# A nanobody against a DUF2283 domain

A tryptophan on a short helix is the landmark of this site on the DUF2283 domain-containing protein of Eremococcus coleocola. Beside it lie strands and loops that mix hydrophobic and charged side chains.

Target: MVKAANFDTWDNREKIIKLYMRDGSIETGVFLGFDPIEDNDEGDGFILDVDGDTTVGRLITEDRVERVEFL

Starting nanobody: QVQLQESGGGLVQPGGSLRLSCAASGFTISDYNMRWYRQAPGEEREFVAFIIWNGSYTNYADSVKGRFTISRDNGKNTLYLQMNSLKPEDTAVYFCVADEFGEVFSWGQGTQVTVSS

This is the structural model for those sequences.
Amino acid sequence: MVKAANFDTWDNREKIIKLYMRDGSIETGVFLGFDPIEDNDEGDGFILDVDGDTTVGRLITEDRVERVEFL
Amino acid sequence: QVQLQESGGGLVQPGGSLRLSCAASGFTISDYNMRWYRQAPGEEREFVAFIIWNGSYTNYADSVKGRFTISRDNGKNTLYLQMNSLKPEDTAVYFCVADEFGEVFSWGQGTQVTVSS
Repeated sequence: MVKAANFDTWDNREKIIKLYMRDGSIETGVFLGFDPIEDNDEGDGFILDVDGDTTVGRLITEDRVERVEFL
Repeated sequence: QVQLQESGGGLVQPGGSLRLSCAASGFTISDYNMRWYRQAPGEEREFVAFIIWNGSYTNYADSVKGRFTISRDNGKNTLYLQMNSLKPEDTAVYFCVADEFGEVFSWGQGTQVTVSS
């Protein structure tokens, strides 16, 4: 299981990230960080900028992600 | 000398509003994700709101969505929580938190909010 918190580091901030989704799709964007949506589990996710507009981040929960790659 | 100091709590009637502030000293909040938590007597601390380091993403507990707004002013090194349409259930001590990659970097001291007729 991919854990978003493990990638939230100074070195990864603002790098391009590629998320291989469990449904077979691919999400690519600028990695902004990790959001713990739930107190203890299951809603944690990646926050990334998919539109090139650095003013709006999107959440992709880790339960939807199969594999992660930084470019 | 890292500190977070909350202010702005008090007694307010149901339906009222309060704005909490959290002033940071000894470090610069612009590098950190920030959160608000609250704790009512005899209960565990409860997540309230989250704002990412550059301000581009926020998230809220379901119980406060649409009523509370988290914001940050990195130039003043201060985090805010605007609380509208307050309910008795919002009564708690409110804490701000600076978060470093999923670990608490610093906790505030807490400010009491009491919503009562």

All structures and binding effects here are model predictions, not laboratory measurements. Numbering is sequential along each chain, not an antibody scheme. Each round modifies the reference, the best design so far. Replaced residues are always the nanobody's, and the residues they touch are the target's.

## Round 1: Asn33 to Asp, Asn59 to His, Glu100 to Ile

Asn33 in CDR1 grazes Asp8 and Phe34, Asn59 in CDR2 hydrogen-bonds to Asp35, and Glu100 in CDR3 brushes Trp10. With these replacements, predicted affinity increases, and the variant becomes the reference.

Asp33 forms a salt bridge with Arg13, despite the like charge of Asp8 nearby. His59 keeps the hydrogen bond and packs against Asp35 and Ile37, while Ile100 gives Trp10 a hydrophobic partner. The nanobody's Phe101 also reaches Arg13, though its Asp31 loses a backbone hydrogen bond there. Any of the three replacements could be responsible.

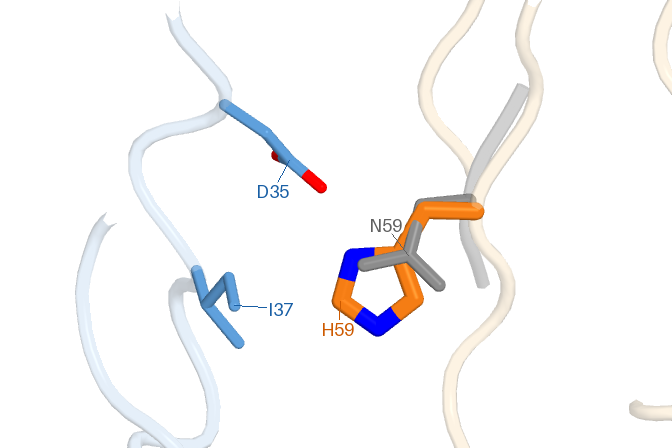
Asn59 to His beside Asp35 and Ile37, with the old side chain gray, the new one orange and target residues blue. Here and below, any dashes link polar atoms that lie close in one sampled model; the text follows the consensus of the predictions, so the two can differ.

## Round 2: Ile52 to Tyr, Ile100 to Thr, Gly102 to Leu

Ile52 in CDR2 rests on Leu32 and Ile47, Ile100 on Trp10, and Gly102 in CDR3 skims Phe34. This mutant is expected to bind far less avidly than the reference. No reliable pose emerges, so crowding by tyrosine or leucine is only a guess.

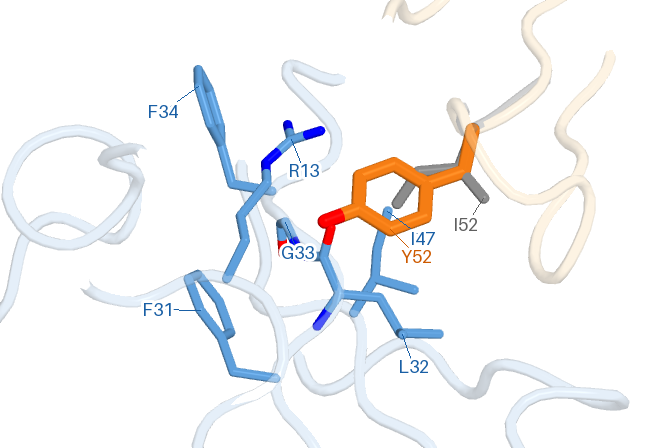
Ile52 to Tyr, overlaid on the earlier pose near Leu32, Gly33 and Ile47.

## Round 3: Trp53 to Asp

Trp53 in CDR2 lies against Arg13 and Glu14 and hydrogen-bonds to the backbone of Leu32. In terms of predicted binding, aspartate is a step backward.

It makes a salt bridge with Arg13, but the indole's packing and hydrogen bond are gone, and the nanobody's Phe50 leaves Ile47. One charge pair apparently cannot pay for that.

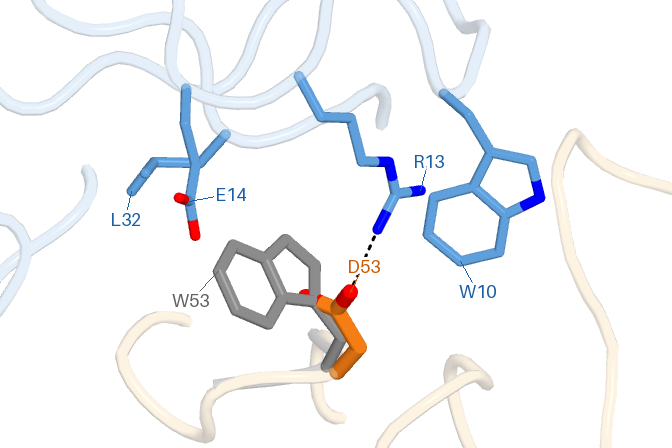
Trp53 to Asp among Arg13, Glu14 and Leu32.

## Round 4: Ile29 to Phe

Ile29 in CDR1 has no persistent contact with the target. With phenylalanine here, predicted affinity rises sharply, and this becomes the reference.

Phe29 makes no steady contact either, but the nanobody's Tyr32 now packs on Trp10. Meanwhile its Phe50 leaves Asp35 and Ile47, and its Arg35 loses a salt bridge to Glu38 picked up in round 1. The larger ring may reposition CDR1 from within, although the contacts alone do not explain so large a gain.

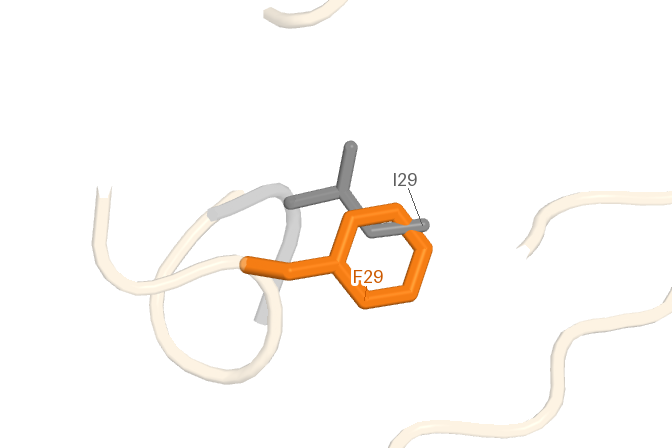
Ile29 to Phe, with no target residue near enough to draw.

## Round 5: Phe50 to Asp

Phe50 in CDR2 now sits against Pro36. The aspartate mutant should, by prediction, bind much less avidly.

Asp50 lands near Asp35 and Asp39. The nanobody's Arg35 gains a salt bridge to Asp39, but its Tyr32 leaves Trp10 and its Ile52 leaves Gly33 and Ile47. Repulsion from this acidic stretch probably shifts the whole interface.

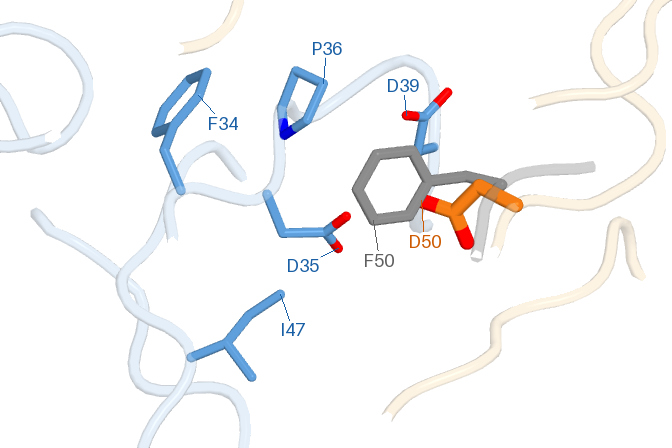
Phe50 to Asp near Asp35, Pro36 and Asp39.

## Round 6: Tyr57 to Ile, Ile100 to Val, Gly102 to Tyr

Tyr57 in CDR2 hydrogen-bonds to Asp35 and packs against it, Ile47, Gly57 and Leu59. Ile100 touches Trp10, and Gly102 skims Phe34 and Pro36. For modelled binding, the set is a large step backward.

The complex has no dependable pose. Isoleucine cannot supply the tyrosine's hydrogen bond, but the other replacements may matter as much.

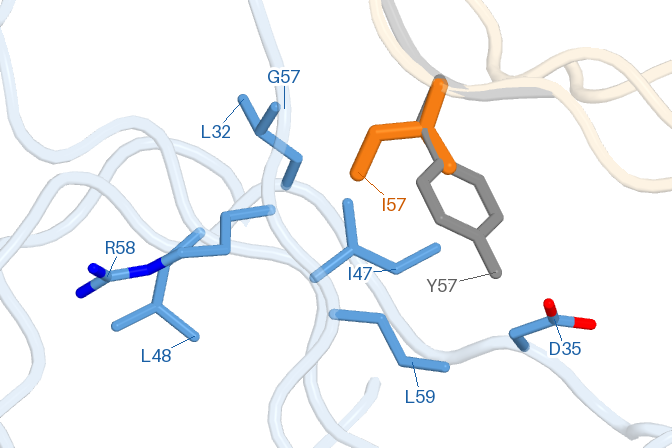
Tyr57 to Ile, overlaid on the earlier pose near Asp35, Ile47, Gly57 and Leu59.

## Round 7: Gly102 to Leu

Gly102, lightly touching Phe34 and Pro36, is now replaced alone. Predicted affinity falls steeply, and no trustworthy pose remains.

Perhaps leucine has no room here, or CDR3 needs a backbone shape that glycine allows. This replacement could by itself account for round 2.

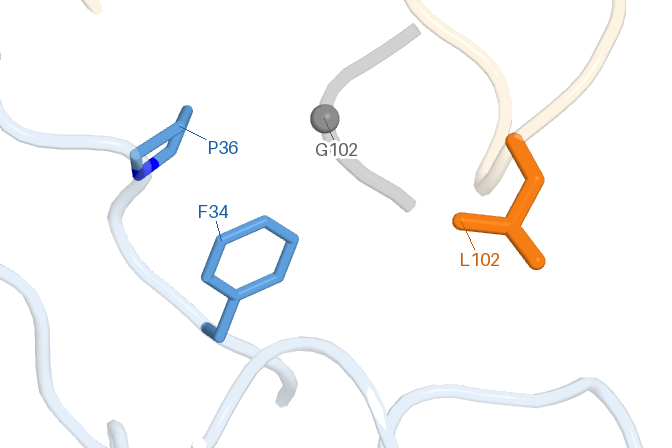
Gly102 to Leu, overlaid on the earlier pose beside Phe34 and Pro36.

## Round 8: Ile52 to His, Trp53 to Gln, Ile100 to Glu

Ile52 covers Leu32, Gly33 and Ile47, Trp53 meets Glu14 and the Leu32 backbone, and Ile100 meets Trp10. The mutant is expected to bind far less avidly.

Its placement is uncertain. All three replacements put polar groups where hydrophobic surface had packed, a plausible shared cause.

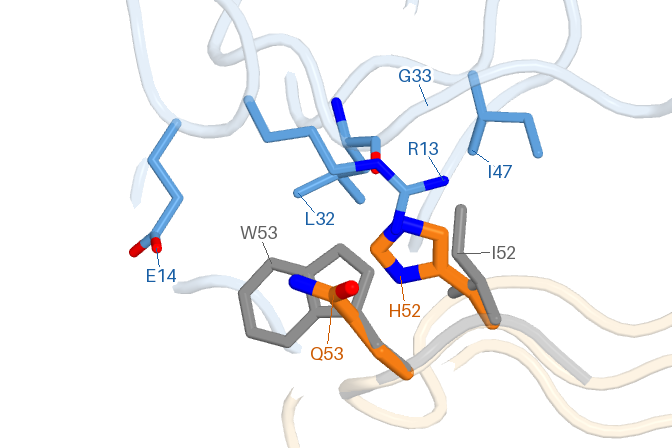
Ile52 to His and Trp53 to Gln, overlaid on the earlier pose near Glu14, Leu32 and Ile47.

## Round 9: Ser56 to Thr

Ser56 in CDR2 packs against Thr55 and Val56 and makes a backbone-to-backbone hydrogen bond with Gly57. In predicted binding, threonine is roughly neither gain nor loss, so the reference keeps serine.

Thr56 retains these contacts, and the nanobody's Trp53 adds packing on Leu32. A main-chain hydrogen bond presumably cares little about an extra methyl group.

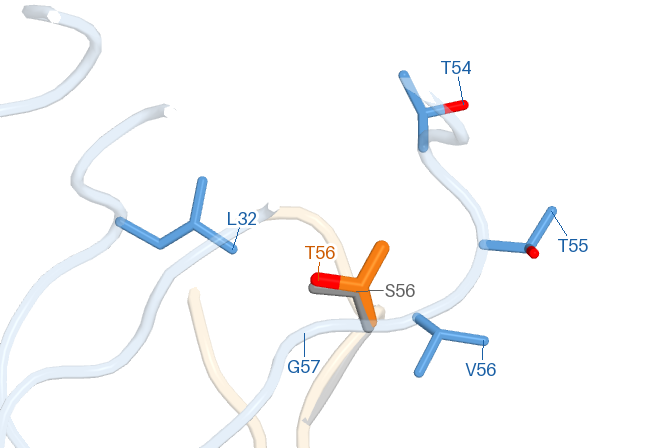
Ser56 to Thr alongside Thr55, Val56 and Gly57.

## Round 10: Tyr32 to Ile, Ile52 to Ser, Gly102 to Ala

Tyr32 leans on Trp10, Ile52 on Leu32, Gly33 and Ile47, and Gly102 grazes Phe34 and Pro36. With these replacements, computed affinity drops greatly.

The model cannot settle on a pose. Two packing side chains shrink while the glycine grows, and their effects cannot be separated.

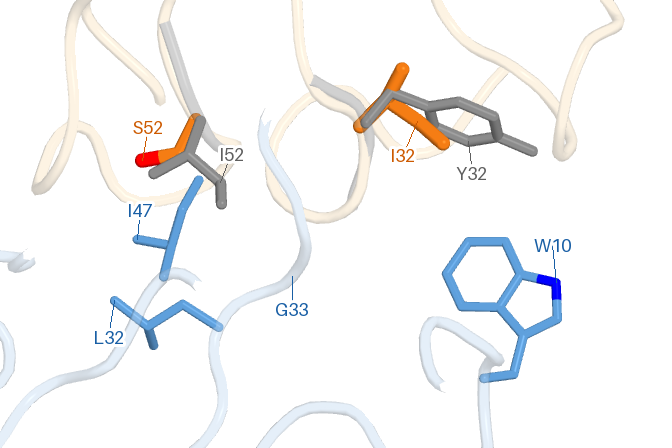
Ile52 to Ser and Tyr32 to Ile, overlaid on the earlier pose near Trp10, Leu32 and Ile47.

## Round 11: Phe50 to Ala, Phe101 to Ile, Gly102 to Asp

Phe50 contacts Pro36, Phe101 in CDR3 spans Asp8, Thr9, Trp10 and Arg13, and Gly102 lies by Phe34 and Pro36. This mutant is predicted to bind much less avidly.

No convincing pose results. Losing two aromatic rings may contribute, as may adding an acid near an acidic surface.

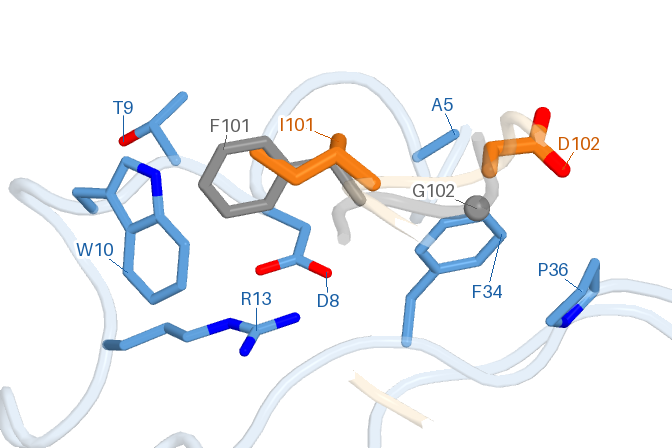
Phe101 to Ile and Gly102 to Asp, with Trp10, Arg13, Phe34 and Pro36.

## Round 12: Asn54 to Met, Tyr57 to Val, Phe101 to Leu

Asn54 in CDR2 only brushes Leu32 and Thr54, whereas Tyr57 bonds to Asp35 and Phe101 packs around Trp10. In expected binding, this is a major setback.

Again the pose is unreliable. Smaller aliphatic side chains probably cannot cover what the two rings did.

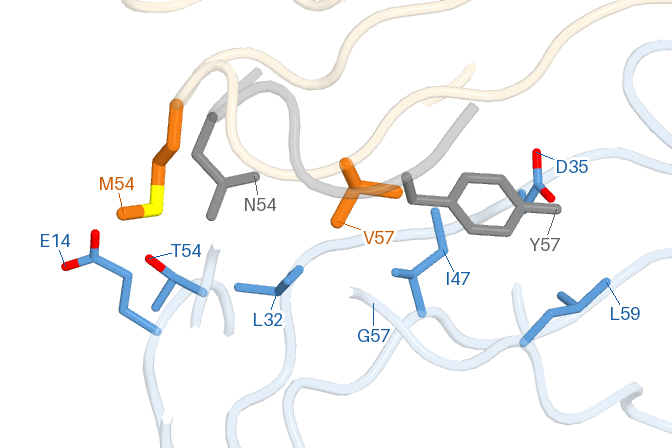
Tyr57 to Val and Asn54 to Met, with Leu32, Asp35, Ile47 and Thr54.

## Round 13: Ser56 to Thr, Tyr57 to Glu, Phe101 to Ile

Ser56 pairs with the Gly57 backbone, Tyr57 with Asp35, and Phe101 with the Trp10 patch. Predicted affinity decreases sharply, leaving no credible pose.

Thr56 was tolerated alone, so suspicion falls on the other two. Glutamate would bring a like charge toward Asp35.

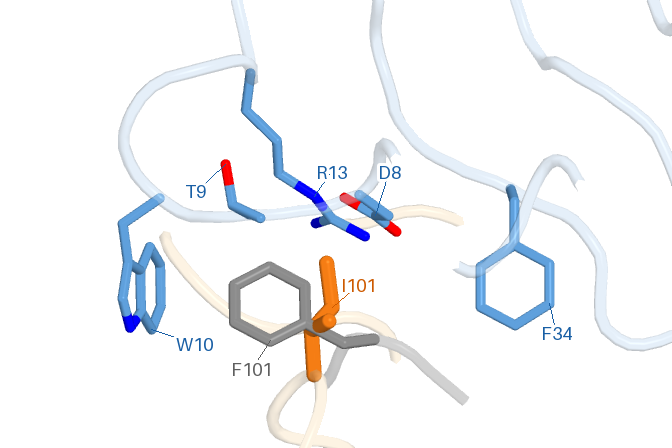
Phe101 to Ile, overlaid on the earlier pose among Asp8, Thr9, Trp10 and Arg13.

## Round 14: Asn54 to Trp, Tyr57 to Thr, Gly102 to Met

Asn54 and Gly102 touch the target lightly, while Tyr57 bridges Asp35, Ile47, Gly57 and Leu59. The mutant is modelled as binding far less avidly.

With no firm pose, we can only speculate that threonine falls short of Asp35 or that the bulkier newcomers clash.

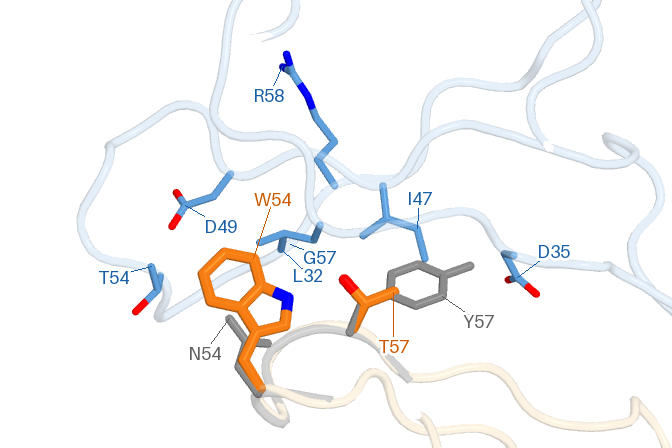
Tyr57 to Thr and Asn54 to Trp, overlaid on the earlier pose near Asp35, Ile47 and Thr54.

## Round 15: Asp33 to Asn, His59 to Asn, Ile100 to Glu

Asp33 pairs with Arg13, His59 engages Asp35 and Ile37, and Ile100 packs on Trp10. Restoring the starting residues is a long step backward in predicted binding.

Asn59 keeps the hydrogen bond, but the salt bridge and the packing on Ile37 go, and Glu100 hardly reaches Trp10. The nanobody's Phe101 loses Arg13 and its Ile52 loses Gly33, though its Asp31 regains the backbone bond. The round 1 replacements evidently still matter as a group alongside Phe29.

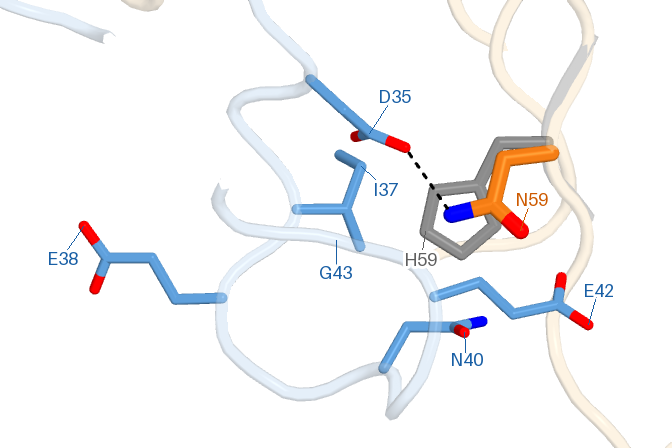
His59 to Asn near Asp35 and Ile37.

## Round 16: Phe101 to Arg

Phe101 packs against Asp8, Thr9, Trp10 and Arg13. With arginine, affinity is expected to decrease greatly.

Arg101 retains only Asp8, and the nanobody's Ile52 slips off Gly33. The patch seems to want a flat hydrophobic ring, and Arg13 may repel the new charge.

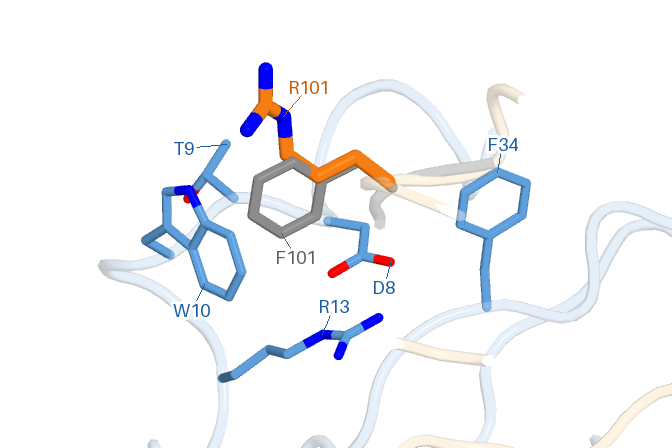
Phe101 to Arg among Asp8, Thr9, Trp10 and Arg13.

## The final design

The best design is that of round 4, carrying Ile29 to Phe, Asn33 to Asp, Asn59 to His and Glu100 to Ile. It is predicted to bind far better than the start, with a confidently modelled interface.

Final nanobody: QVQLQESGGGLVQPGGSLRLSCAASGFTFSDYDMRWYRQAPGEEREFVAFIIWNGSYTHYADSVKGRFTISRDNGKNTLYLQMNSLKPEDTAVYFCVADIFGEVFSWGQGTQVTVSS

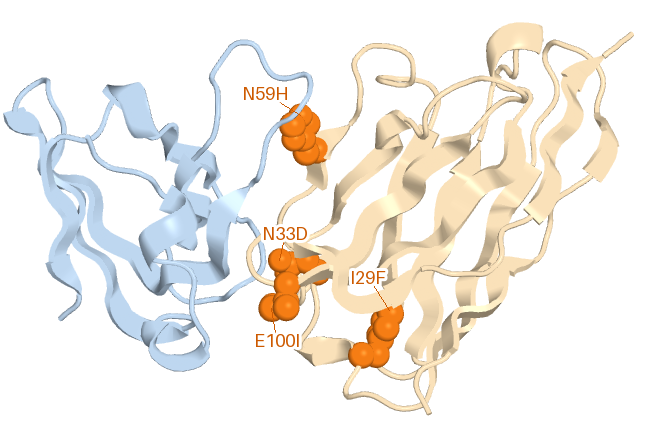
The final complex, with the target pale blue, the nanobody pale orange and the changed side chains as orange spheres.

## What this target wants

The predictions favor surrounding the target's Trp10 with the nanobody's Tyr32, Ile100 and especially Phe101, with Phe29 acting indirectly in CDR1. They also favor Asp33 opposite the target's Arg13 and His59 against its Asp35 and Ile37, though these and Ile100 were only supported as a set.

In CDR2, they favor Phe50 on the target's Pro36, hydrophobic Ile52 over its Leu32 and Ile47, and Trp53 bonded to its Leu32 backbone. Tyr57 offers both packing and a hydroxyl for the target's Asp35, but neither it nor Ile52 was replaced alone. Nanobody position 56 accepts serine or threonine.

The predictions argue against aspartate at nanobody positions 50 and 53, arginine at 101 and leucine at 102, where glycine is the safest choice. Trading a well-packed aromatic ring for a charge fares poorly here, even when a new salt bridge forms.